# Mutating an antibody Fv against an Spx/MgsR family RNA polymerase-binding regulatory protein

Target sequence: MSITLYGIHNCDTCRKARRWLDEQGINHGWHDLRKDGLDDAMVNRWLDEIGSDKLINRRGPSWRKLTDKDKDRANEGDAAVFVANPTIIKRPVLNQNGTLRVGFQADDWTTLFKR

Starting Fv, with heavy (HC) and light (LC) chains each numbered sequentially: VH: DVQLQESGPSLVKPSQTLSLTCSVTGDSITDGRWSWIRKFPGNRLEYMGYVGDSGKAVYNPSLKSRISITRDTSKNQYYLDLNSVTTEDTATYYCANHPLQYWGQGTLVTVSA VL: DIVLTQSPATLSVTPGNSVSLSCRASQSVAFLLHWYQQKSHESPRLLIKFANERLSGIPSRFSGSGSGTDFTLSINSVETEDFGMYFCQQRNSKPSTFGGGTKLEIK

The two are predicted to dock like this:
């Protein structure tokens, strides 16, 4: 059984998700998008599994600062925009045995992990 | 499990609009991406596009000027409209979920005068 | 558009023997390459996603390998129900494209 979280070191939601997993006794890997890397192939898989509608964090300053052209590119699934602007990715990304999800809600994860 | 079924005319005249319906049971189309694929005579497959979570569609660029993919979540159906057809659009048309795990049976549409 | 070239076009095999089907991409598709089976009068069936991830319910005699431009679908000890068409698909670059197929037939 393989569980990996992808996110950014100082992201509050990522810290909450990791704490929740630790409190449940669930082992997980951690992948920092800045330190451990992010490339087109990773993003293309996430876009394929999750879709740009769900993958994009539209609430943050990184999204608001994008040009309209770059917003259109991201909405259409252009991986290069995400690689150049990793903070527009909704965090954390959860990989549970090859199934990908985004975001953290304790109630949703209680069901997901059968707690 | 998810089941998909195509419906629509089997014969369309050149210059008309080809319109198909995909009826989905066993899952809600409000989530995920819902695709159209076609198979030409000679076994060539073409990915046409999809409608996604927000109701927005993404199209194969070769079709973008002629294609529309829409959905009706109250009927749990999604649709293909392909405008200005020619005999080159004769194919078996499939609807499928993303990641193309569940497919409809396919419907042959012939474009002929 | 990324061209996927499948070879051979037709592969004749006696049941019980093993085979390998090739899919070569005109440029790298990383690992975003998928395999489908289509039997006569049926819809395509997804076998392998992301180069090597077998879907639930697919027999273990099917396996996938490769990355970048060169990909292989292997079928160990072919059974009579395995005959039909096999297609590869890339979803790394837009538009997504399919290979021309390999027909697996009884020898």
């Amino acid at each position: 059984m393989s569980i990996t979280l992808y996110g950014i070191h100082n992201c509050d939601t990522c810290r909450k998700a990791r704490r929740w997993l630790d409190e449940q006794g669930i082992n997980h890997g951690w992948h920092d998008l800045r330190k451990d890397g992010l490339d087109d192939a990773m993003v293309n898989r996430w876009l394929d599994e999750i879709g740009s509608d769900k993958l994009i964090n539209r609430r943050g300053p990184s999204w608001r600062k994008l040009t309209d052209k770059d917003k259109d590119r991201a909405n259409e699934g252009d991986a290069a925009v995400f690689v150049a602007n990793p903070t527009i990715i909704k965090r954390p990304v959860l990989n549970q045995n090859g199934t990908l999800r985004v975001g953290f809600q304790a109630d949703d994860w209680t069901t997901l992990f059968k707690r | 499990d998810v089941q998909l079924q195509e419906s629509g005319p089997s014969l369309v005249k050149p210059s008309q609009t080809l319109s198909l319906t995909c009826s989905v049971t066993g899952d809600s189309i409000t989530d995920g991406r819902w695709s159209w694929i076609r198979k030409f005579p000679g076994n060539r497959l073409e990915y046409m596009g999809y409608v996604g979570d927000s109701g927005k569609a993404v199209y194969n660029p070769s079709l973008k000027s002629r294609i529309s993919i829409t959905r009706d979540t109250s009927k749990n159906q999604y649709y293909l409209d392909l405008n200005s057809v020619t005999t080159e659009d004769t194919a078996t048309y499939y609807c499928a979920n993303h990641p193309l795990q569940y497919w409809g049976q396919g419907t042959l549409v012939t474009v002929s005068a | 558009d990324i061209v996927l070239t499948q070879s051979p076009a037709t592969l004749s095999v006696t049941p019980g023997n093993s085979v390998s089907l090739s899919c070569r991409a005109s440029q790298s598709v990383a690992f975003l390459l998928h395999w489908y089976q289509q039997k006569s009068h049926e819809s395509p069936r997804l076998l392998i996603k992301f180069a090597n991830e077998r879907l639930s319910g697919i027999p273990s005699r099917f396996s996938g390998s490769g990355s970048g431009t060169d990909f292989t679908l292997s079928i160990n000890s072919v059974e009579t129900e395995d005959f039909g068409m096999y297609f590869c698909q890339q979803r790394n670059s837009k538009p997504s494209t399919f290979g021309g197929g390999t027909k697996l037939e009884i020898k």

All structures and binding changes described here were computed from predicted interfaces, not measured.

## The binder's loops around target Asp48 and Asp53

The first design paired HC D31Y with HC S54T and was predicted to bind far worse than the starting Fv. HC Asp31 in CDR-H1 had only grazed target Lys54, while HC Ser54 in CDR-H2 had hydrogen-bonded to target Asp53. The variant could not be placed reliably on the target. Threonine's extra methyl or tyrosine's bulk may have interfered, but neither was tested alone. The starting Fv remained the incumbent, the best design so far.

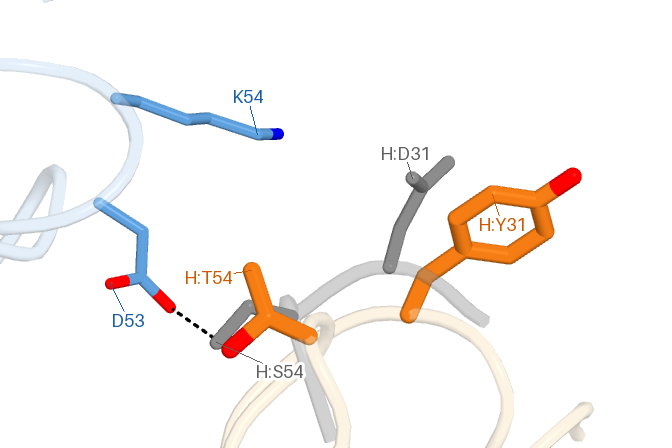
HC S54T and HC D31Y near target Asp53 and Lys54, with old side chains gray, new ones orange and target residues blue. The close-ups each come from a single predicted structure, whose polar contacts are dashed; some don't hold up in repeat predictions, and the text doesn't count them.

With LC R91K, the modelled interface deteriorated sharply. LC Arg91 in CDR-L3 had packed against target Asp48 and formed a salt bridge with it, and the lysine variant had no dependable binding geometry. Lysine keeps the positive charge, so the reach and flat, hydrogen-bonding guanidinium group of arginine probably mattered too.

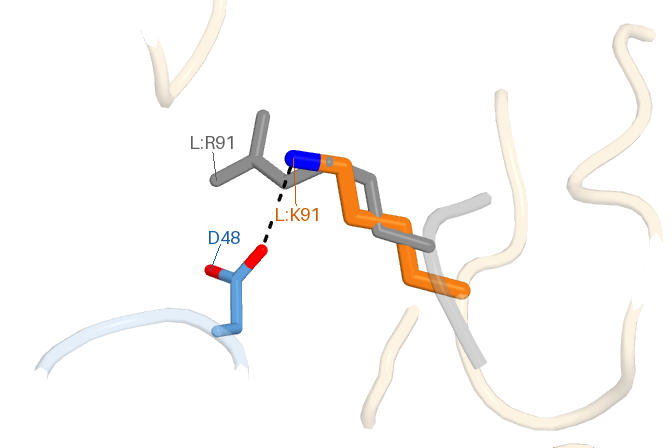
LC R91K beside target Asp48.

HC R33N was predicted to be damaging. From CDR-H1, HC Arg33 had hydrogen-bonded to the backbone of target Leu47 and Asp48. The shorter asparagine merely brushed target Ile50 and Gly51, apparently unable to reach the same backbone. New packing of LC Leu32 on target Ala41 and LC Lys94 on target Gly77 did not compensate.

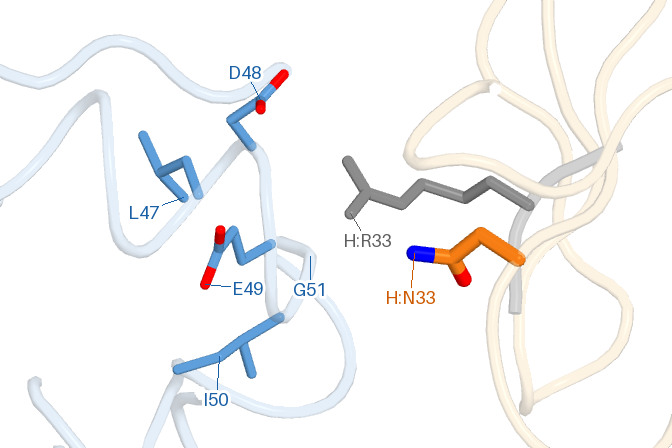
HC R33N with target residues Leu47 through Gly51.

LC R91M was expected to give a weaker binder. Methionine is long and flexible like arginine, but it cannot form the salt bridge with target Asp48, and this design's placement was uncertain. A greasy side chain seemed a poor partner for that carboxylate.

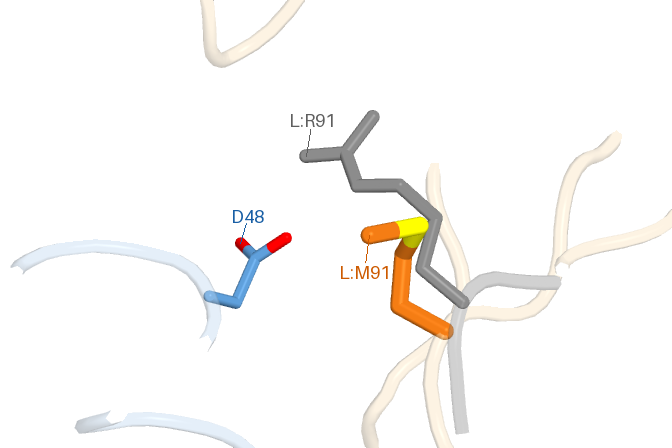
LC R91M beside target Asp48.

## The light chain along the target helix from Ala41 to Glu49

LC L32H was predicted to be tolerated, with essentially no change in binding. LC Leu32 in CDR-L1 had packed on target Asn44. Histidine kept that contact, packed on target Arg45 as well, and hydrogen-bonded to the backbone of target Ala41. Elsewhere, HC Asp31 gained a salt bridge with target Lys54. The added contacts brought no net predicted benefit, for reasons the structure did not reveal, and the incumbent kept its leucine.

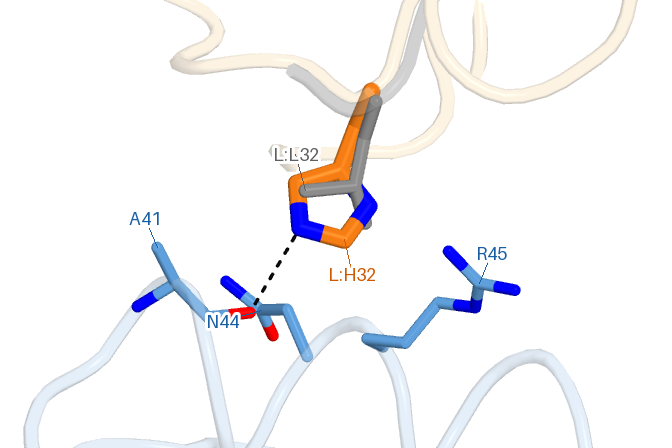
LC L32H with target Ala41, Asn44 and Arg45.

Combining HC D53G with LC L32I made the modelled interface deteriorate badly. HC Asp53 in CDR-H2 had packed against the target's own Asp53, despite their like charges, and LC Leu32 had rested on target Asn44. No trustworthy complex emerged. Glycine removes the repulsion but also the packing, and it can loosen a loop, while isoleucine branches closer to the backbone than leucine. Either could have been responsible.

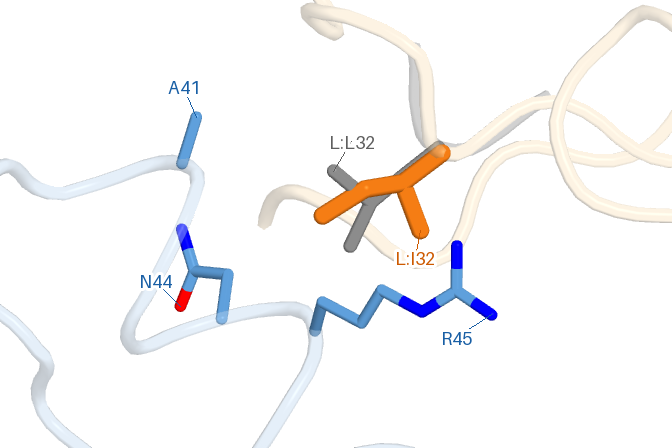
LC L32I, laid onto the earlier design's pose, with target Ala41, Asn44 and Arg45.

The design carrying HC D31R and LC E53D was expected to be a much weaker binder. LC Glu53 in CDR-L2 had formed a salt bridge with target Arg45, which the shorter aspartate might struggle to reach. Arginine at HC 31 would also put a positive charge near target Lys54. Both explanations remained conjecture, because the variant's position on the target was unresolved.

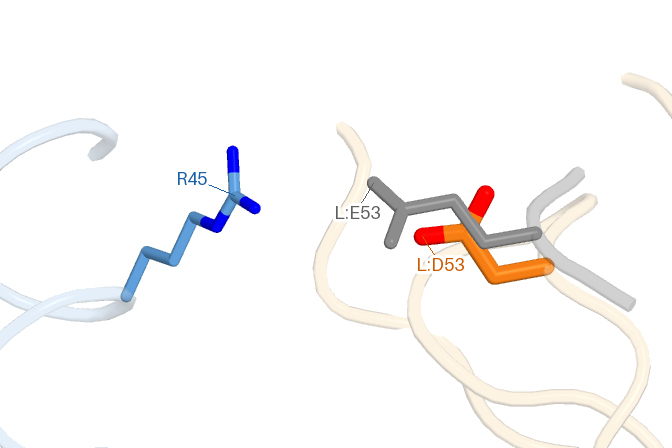
LC E53D beside target Arg45.

LC R91N was predicted to bind worse. Asparagine can donate hydrogen bonds, but it lacks the length and charge with which arginine engaged target Asp48, and no clear binding mode was found. Like lysine and methionine, it pointed to a need for arginine itself. The contacts did not explain why the neutral replacements fared less badly than lysine.

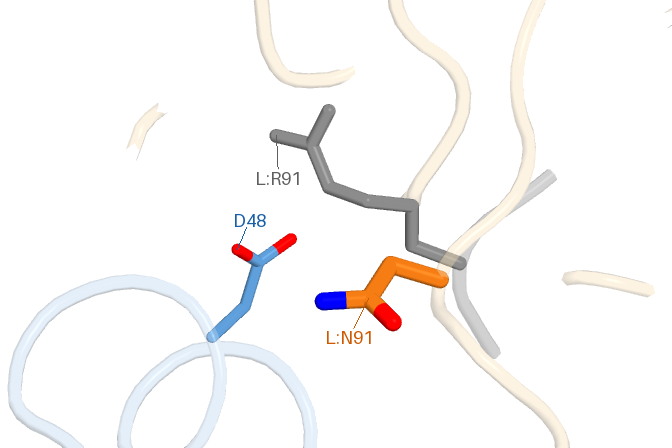
LC R91N beside target Asp48.

Together, LC L32D and LC R91H were predicted to be severely damaging. They replaced the leucine on target Asn44 and the arginine on target Asp48, leaving the docking uncertain. Histidine is shorter than arginine and mostly neutral, and the new aspartate brought negative charge toward an already acidic helix. Since Arg91 had resisted replacement on its own, the result said little about Asp32.

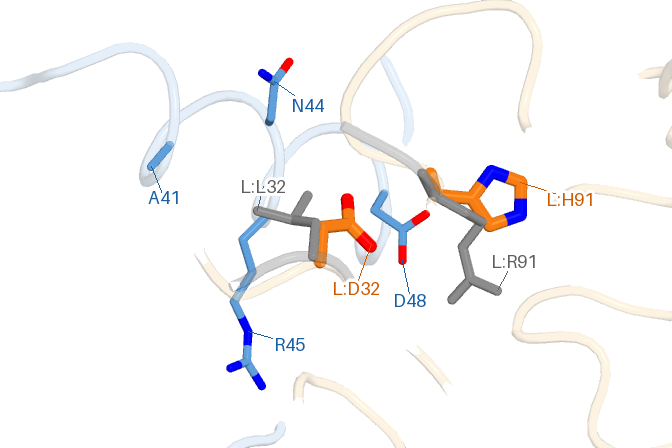
LC L32D and LC R91H, laid onto the earlier design's pose, with target Ala41, Asn44, Arg45 and Asp48.

HC G52R with LC F31Y was predicted to bind far worse. HC Gly52 in CDR-H2 had made only glancing contact with target Asp53, and LC Phe31 in CDR-L1 had no consistent target partner. The variant yielded no reliable arrangement. Both mutations added atoms, a whole side chain in one case and a hydroxyl in the other, but the old contacts could not account for the loss.

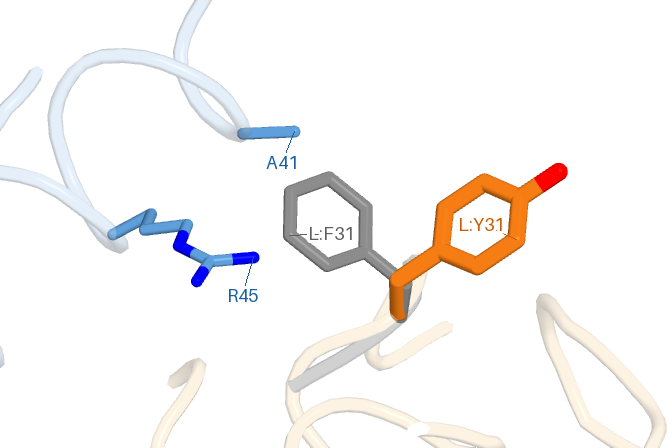
LC F31Y, laid onto the earlier design's pose, with target Ala41 and Arg45.

The modelled interface deteriorated with HC S54F and LC F50D. LC Phe50 in CDR-L2 had lain across target Arg45, Asp48 and Glu49, so aspartate would trade a broad packing surface for a negative charge beside acidic residues. Phenylalanine at HC 54 removed the hydroxyl available to target Asp53. With the complex poorly defined, the two effects could not be separated.

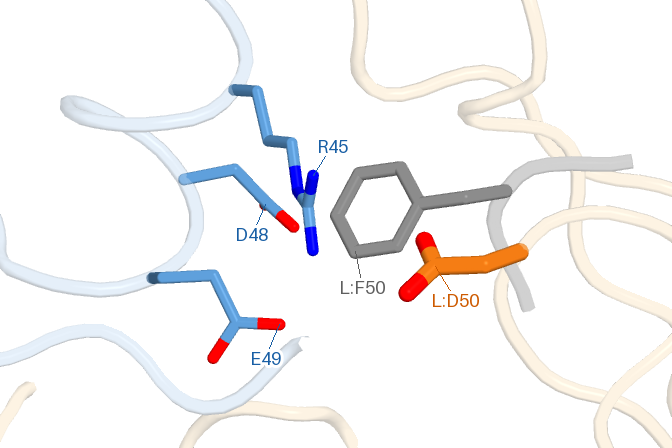
LC F50D with target Arg45, Asp48 and Glu49.

## The heavy chain at the backbone of target Leu47 and Asp48

HC R33H and LC R91L together were expected to make a far weaker binder, and the design had no credible placement. Both arginines had converged on target Asp48, the HC one on its backbone and that of Leu47, the LC one on its side chain. Histidine probably fell short, as asparagine had at HC 33, and leucine could not pair with a charge.

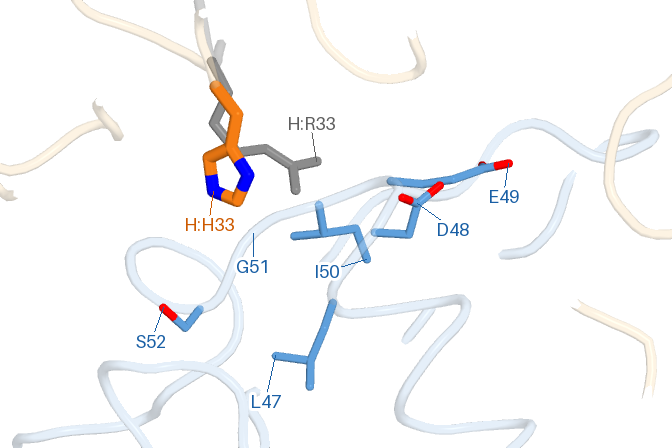
HC R33H with target residues Leu47 through Ser52.

HC H98N was predicted to be damaging. HC His98 in CDR-H3 had packed on target Asp48 and hydrogen-bonded to its backbone. Asparagine can mimic some of histidine's hydrogen bonding, yet this variant's orientation was uncertain, suggesting that the ring's size and shape also counted. The starting Fv was still the incumbent.

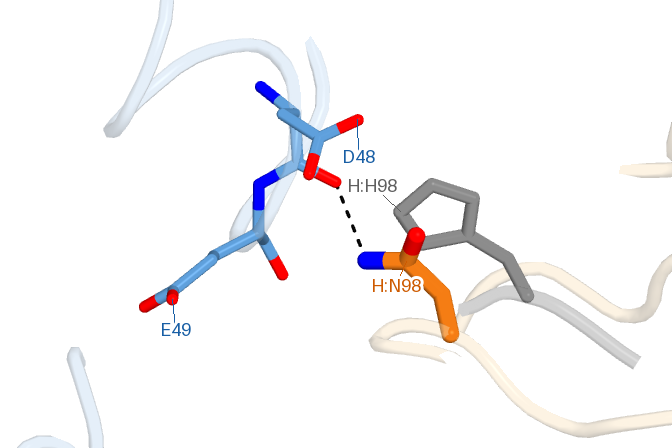
HC H98N with target Asp48 and Glu49.

## CDR-H2 facing target Asp53, Lys54, Asn75 and Glu76

With HC D53E and LC A51T, the modelled interface improved. HC Asp53 had sat against the like charge of target Asp53. The longer glutamate packed on target Lys54 and formed a salt bridge with it, while a backbone hydrogen bond linked it to target Asp53. LC position 51 in CDR-L2 had no lasting target contact as either alanine or threonine. The glutamate's reach was thus a plausible explanation, although neither mutation was isolated. Both were carried forward in the new incumbent.

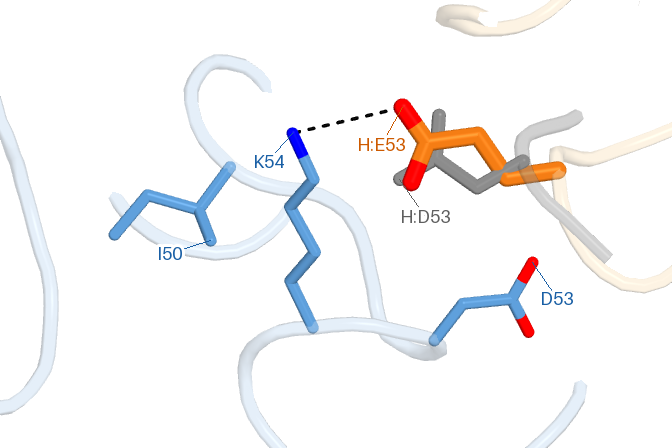
HC D53E with target Ile50, Asp53 and Lys54.

Adding HC G52Y and LC K94S gave a design predicted to bind worse than this incumbent. Where glycine had skimmed target Asp53, tyrosine hydrogen-bonded to the backbone of target Asn75, and LC Leu32 gained packing on target Arg45. However, neighboring HC Glu53 lost its backbone hydrogen bond to target Asp53 and its packing on Lys54. In CDR-L3, serine gave up the contact LC Lys94 had made with target Gly77. The ring may have displaced CDR-H2, but the serine could also have contributed, and neither was kept.

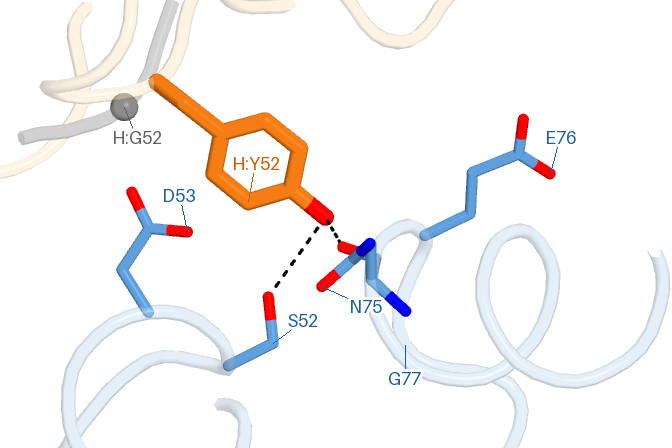
HC G52Y with target Ser52, Asp53, Asn75, Glu76 and Gly77.

HC G52R, this time alone, was predicted to be advantageous and became part of the incumbent. Arginine filled the space beside the former glycine, packing on target Asp53 and Asn75 and forming a salt bridge with Asp53. HC Arg33 also gained packing on target Gly51. These gains apparently outweighed the new arginine's proximity to positively charged target Arg58 and the loss of the salt bridge between HC Glu53 and target Lys54. The same mutation had fared very poorly alongside LC F31Y in the starting Fv, so either that partner or the absence of HC D53E and LC A51T may have made the difference.

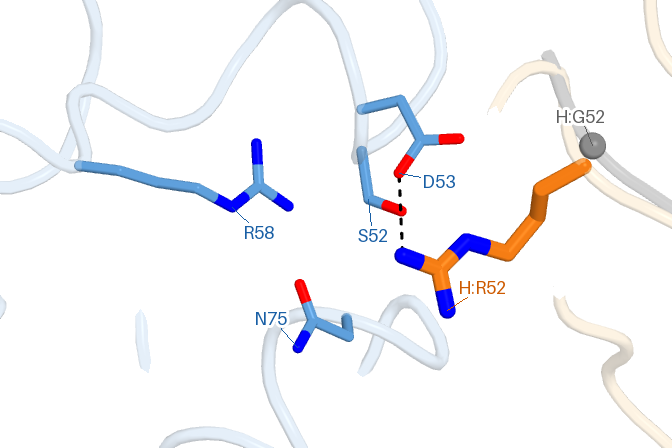
HC G52R with target Ser52, Asp53, Arg58 and Asn75.

HC V58N left predicted binding about the same. HC Val58 in CDR-H2 had packed on target Glu76, whereas asparagine only lightly touched Asn75 and Glu76. HC His98 lost a hydrogen bond to target Asp48, but HC Arg52 no longer lay close to target Arg58, and LC Lys94 packed on target Gly77. These shifts may have cancelled out, and the incumbent retained valine.

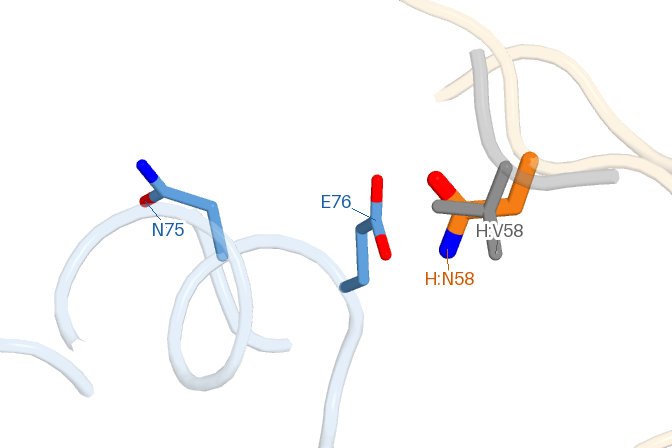
HC V58N with target Asn75 and Glu76.

## CDR-L1 and CDR-L3 around target Asn44

LC F31H combined with LC N92L was predicted to be highly damaging. In the incumbent, LC Phe31 packed on target Ala41 and Arg45, and LC Asn92 in CDR-L3 hydrogen-bonded to target Asn44. Leucine has no polar side-chain group for such bonding, and histidine offers a smaller, more polar surface than phenylalanine. The variant could not be docked convincingly, so the loss was not traceable to either mutation. Both were discarded.

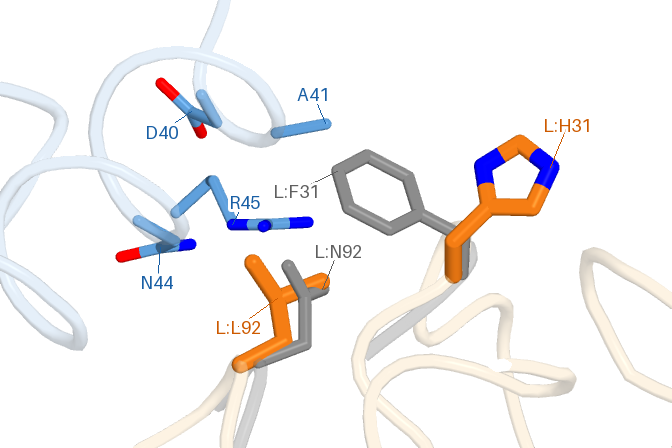
LC N92L and LC F31H, laid onto the earlier design's pose, with target Asp40, Ala41, Asn44 and Arg45.

## The whole interface

The best design carried HC G52R, HC D53E and LC A51T. Its interface was modelled with confidence, and it was predicted to bind far better than the starting Fv.

Final sequence: VH: DVQLQESGPSLVKPSQTLSLTCSVTGDSITDGRWSWIRKFPGNRLEYMGYVRESGKAVYNPSLKSRISITRDTSKNQYYLDLNSVTTEDTATYYCANHPLQYWGQGTLVTVSA VL: DIVLTQSPATLSVTPGNSVSLSCRASQSVAFLLHWYQQKSHESPRLLIKFTNERLSGIPSRFSGSGSGTDFTLSINSVETEDFGMYFCQQRNSKPSTFGGGTKLEIK

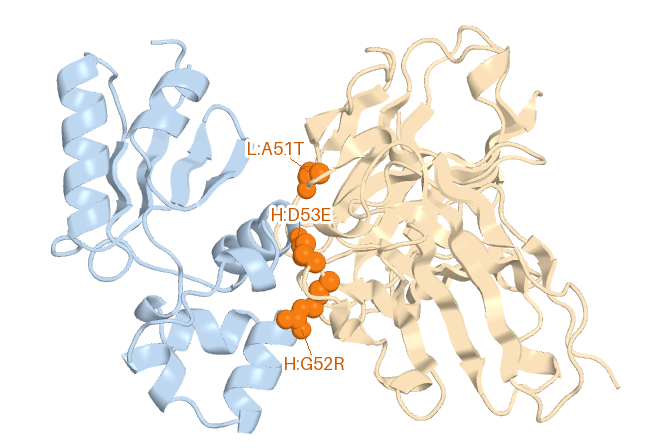
The final complex, with the target pale blue, the binder pale orange and side chains that differ from the start shown as orange spheres.

Above all, the predictions favored keeping the residues around target Asp48: arginine at LC 91 for the salt bridge, arginine at HC 33 to reach the backbone, and histidine at HC 98 for packing and hydrogen bonding. Every single replacement tried there was predicted to weaken binding, even lysine for arginine.

Along the same helix, the favored design used aromatic packing from LC Phe31 and Phe50, an amide at LC 92 for target Asn44, and salt bridges from LC Glu53 to target Arg45 and from framework LC Lys49 to target Glu49. That evidence was softer, since these positions were mutated only in pairs or, for Lys49, not at all. LC 32 accepted leucine or histidine, and HC 58 valine or asparagine.

Around target Asp53, the predictions favored a long, positive arginine at HC 52, next to glutamate at HC 53 and a small hydroxyl-bearing serine at HC 54, though only the arginine's benefit was isolated, and only with HC D53E and LC A51T present. They argued against shortening or neutralizing the arginines at target Asp48, against placing acidic residues beside that helix's own carboxylates where packing had served, and against assuming that a conservative mutation or an extra contact would preserve or improve binding.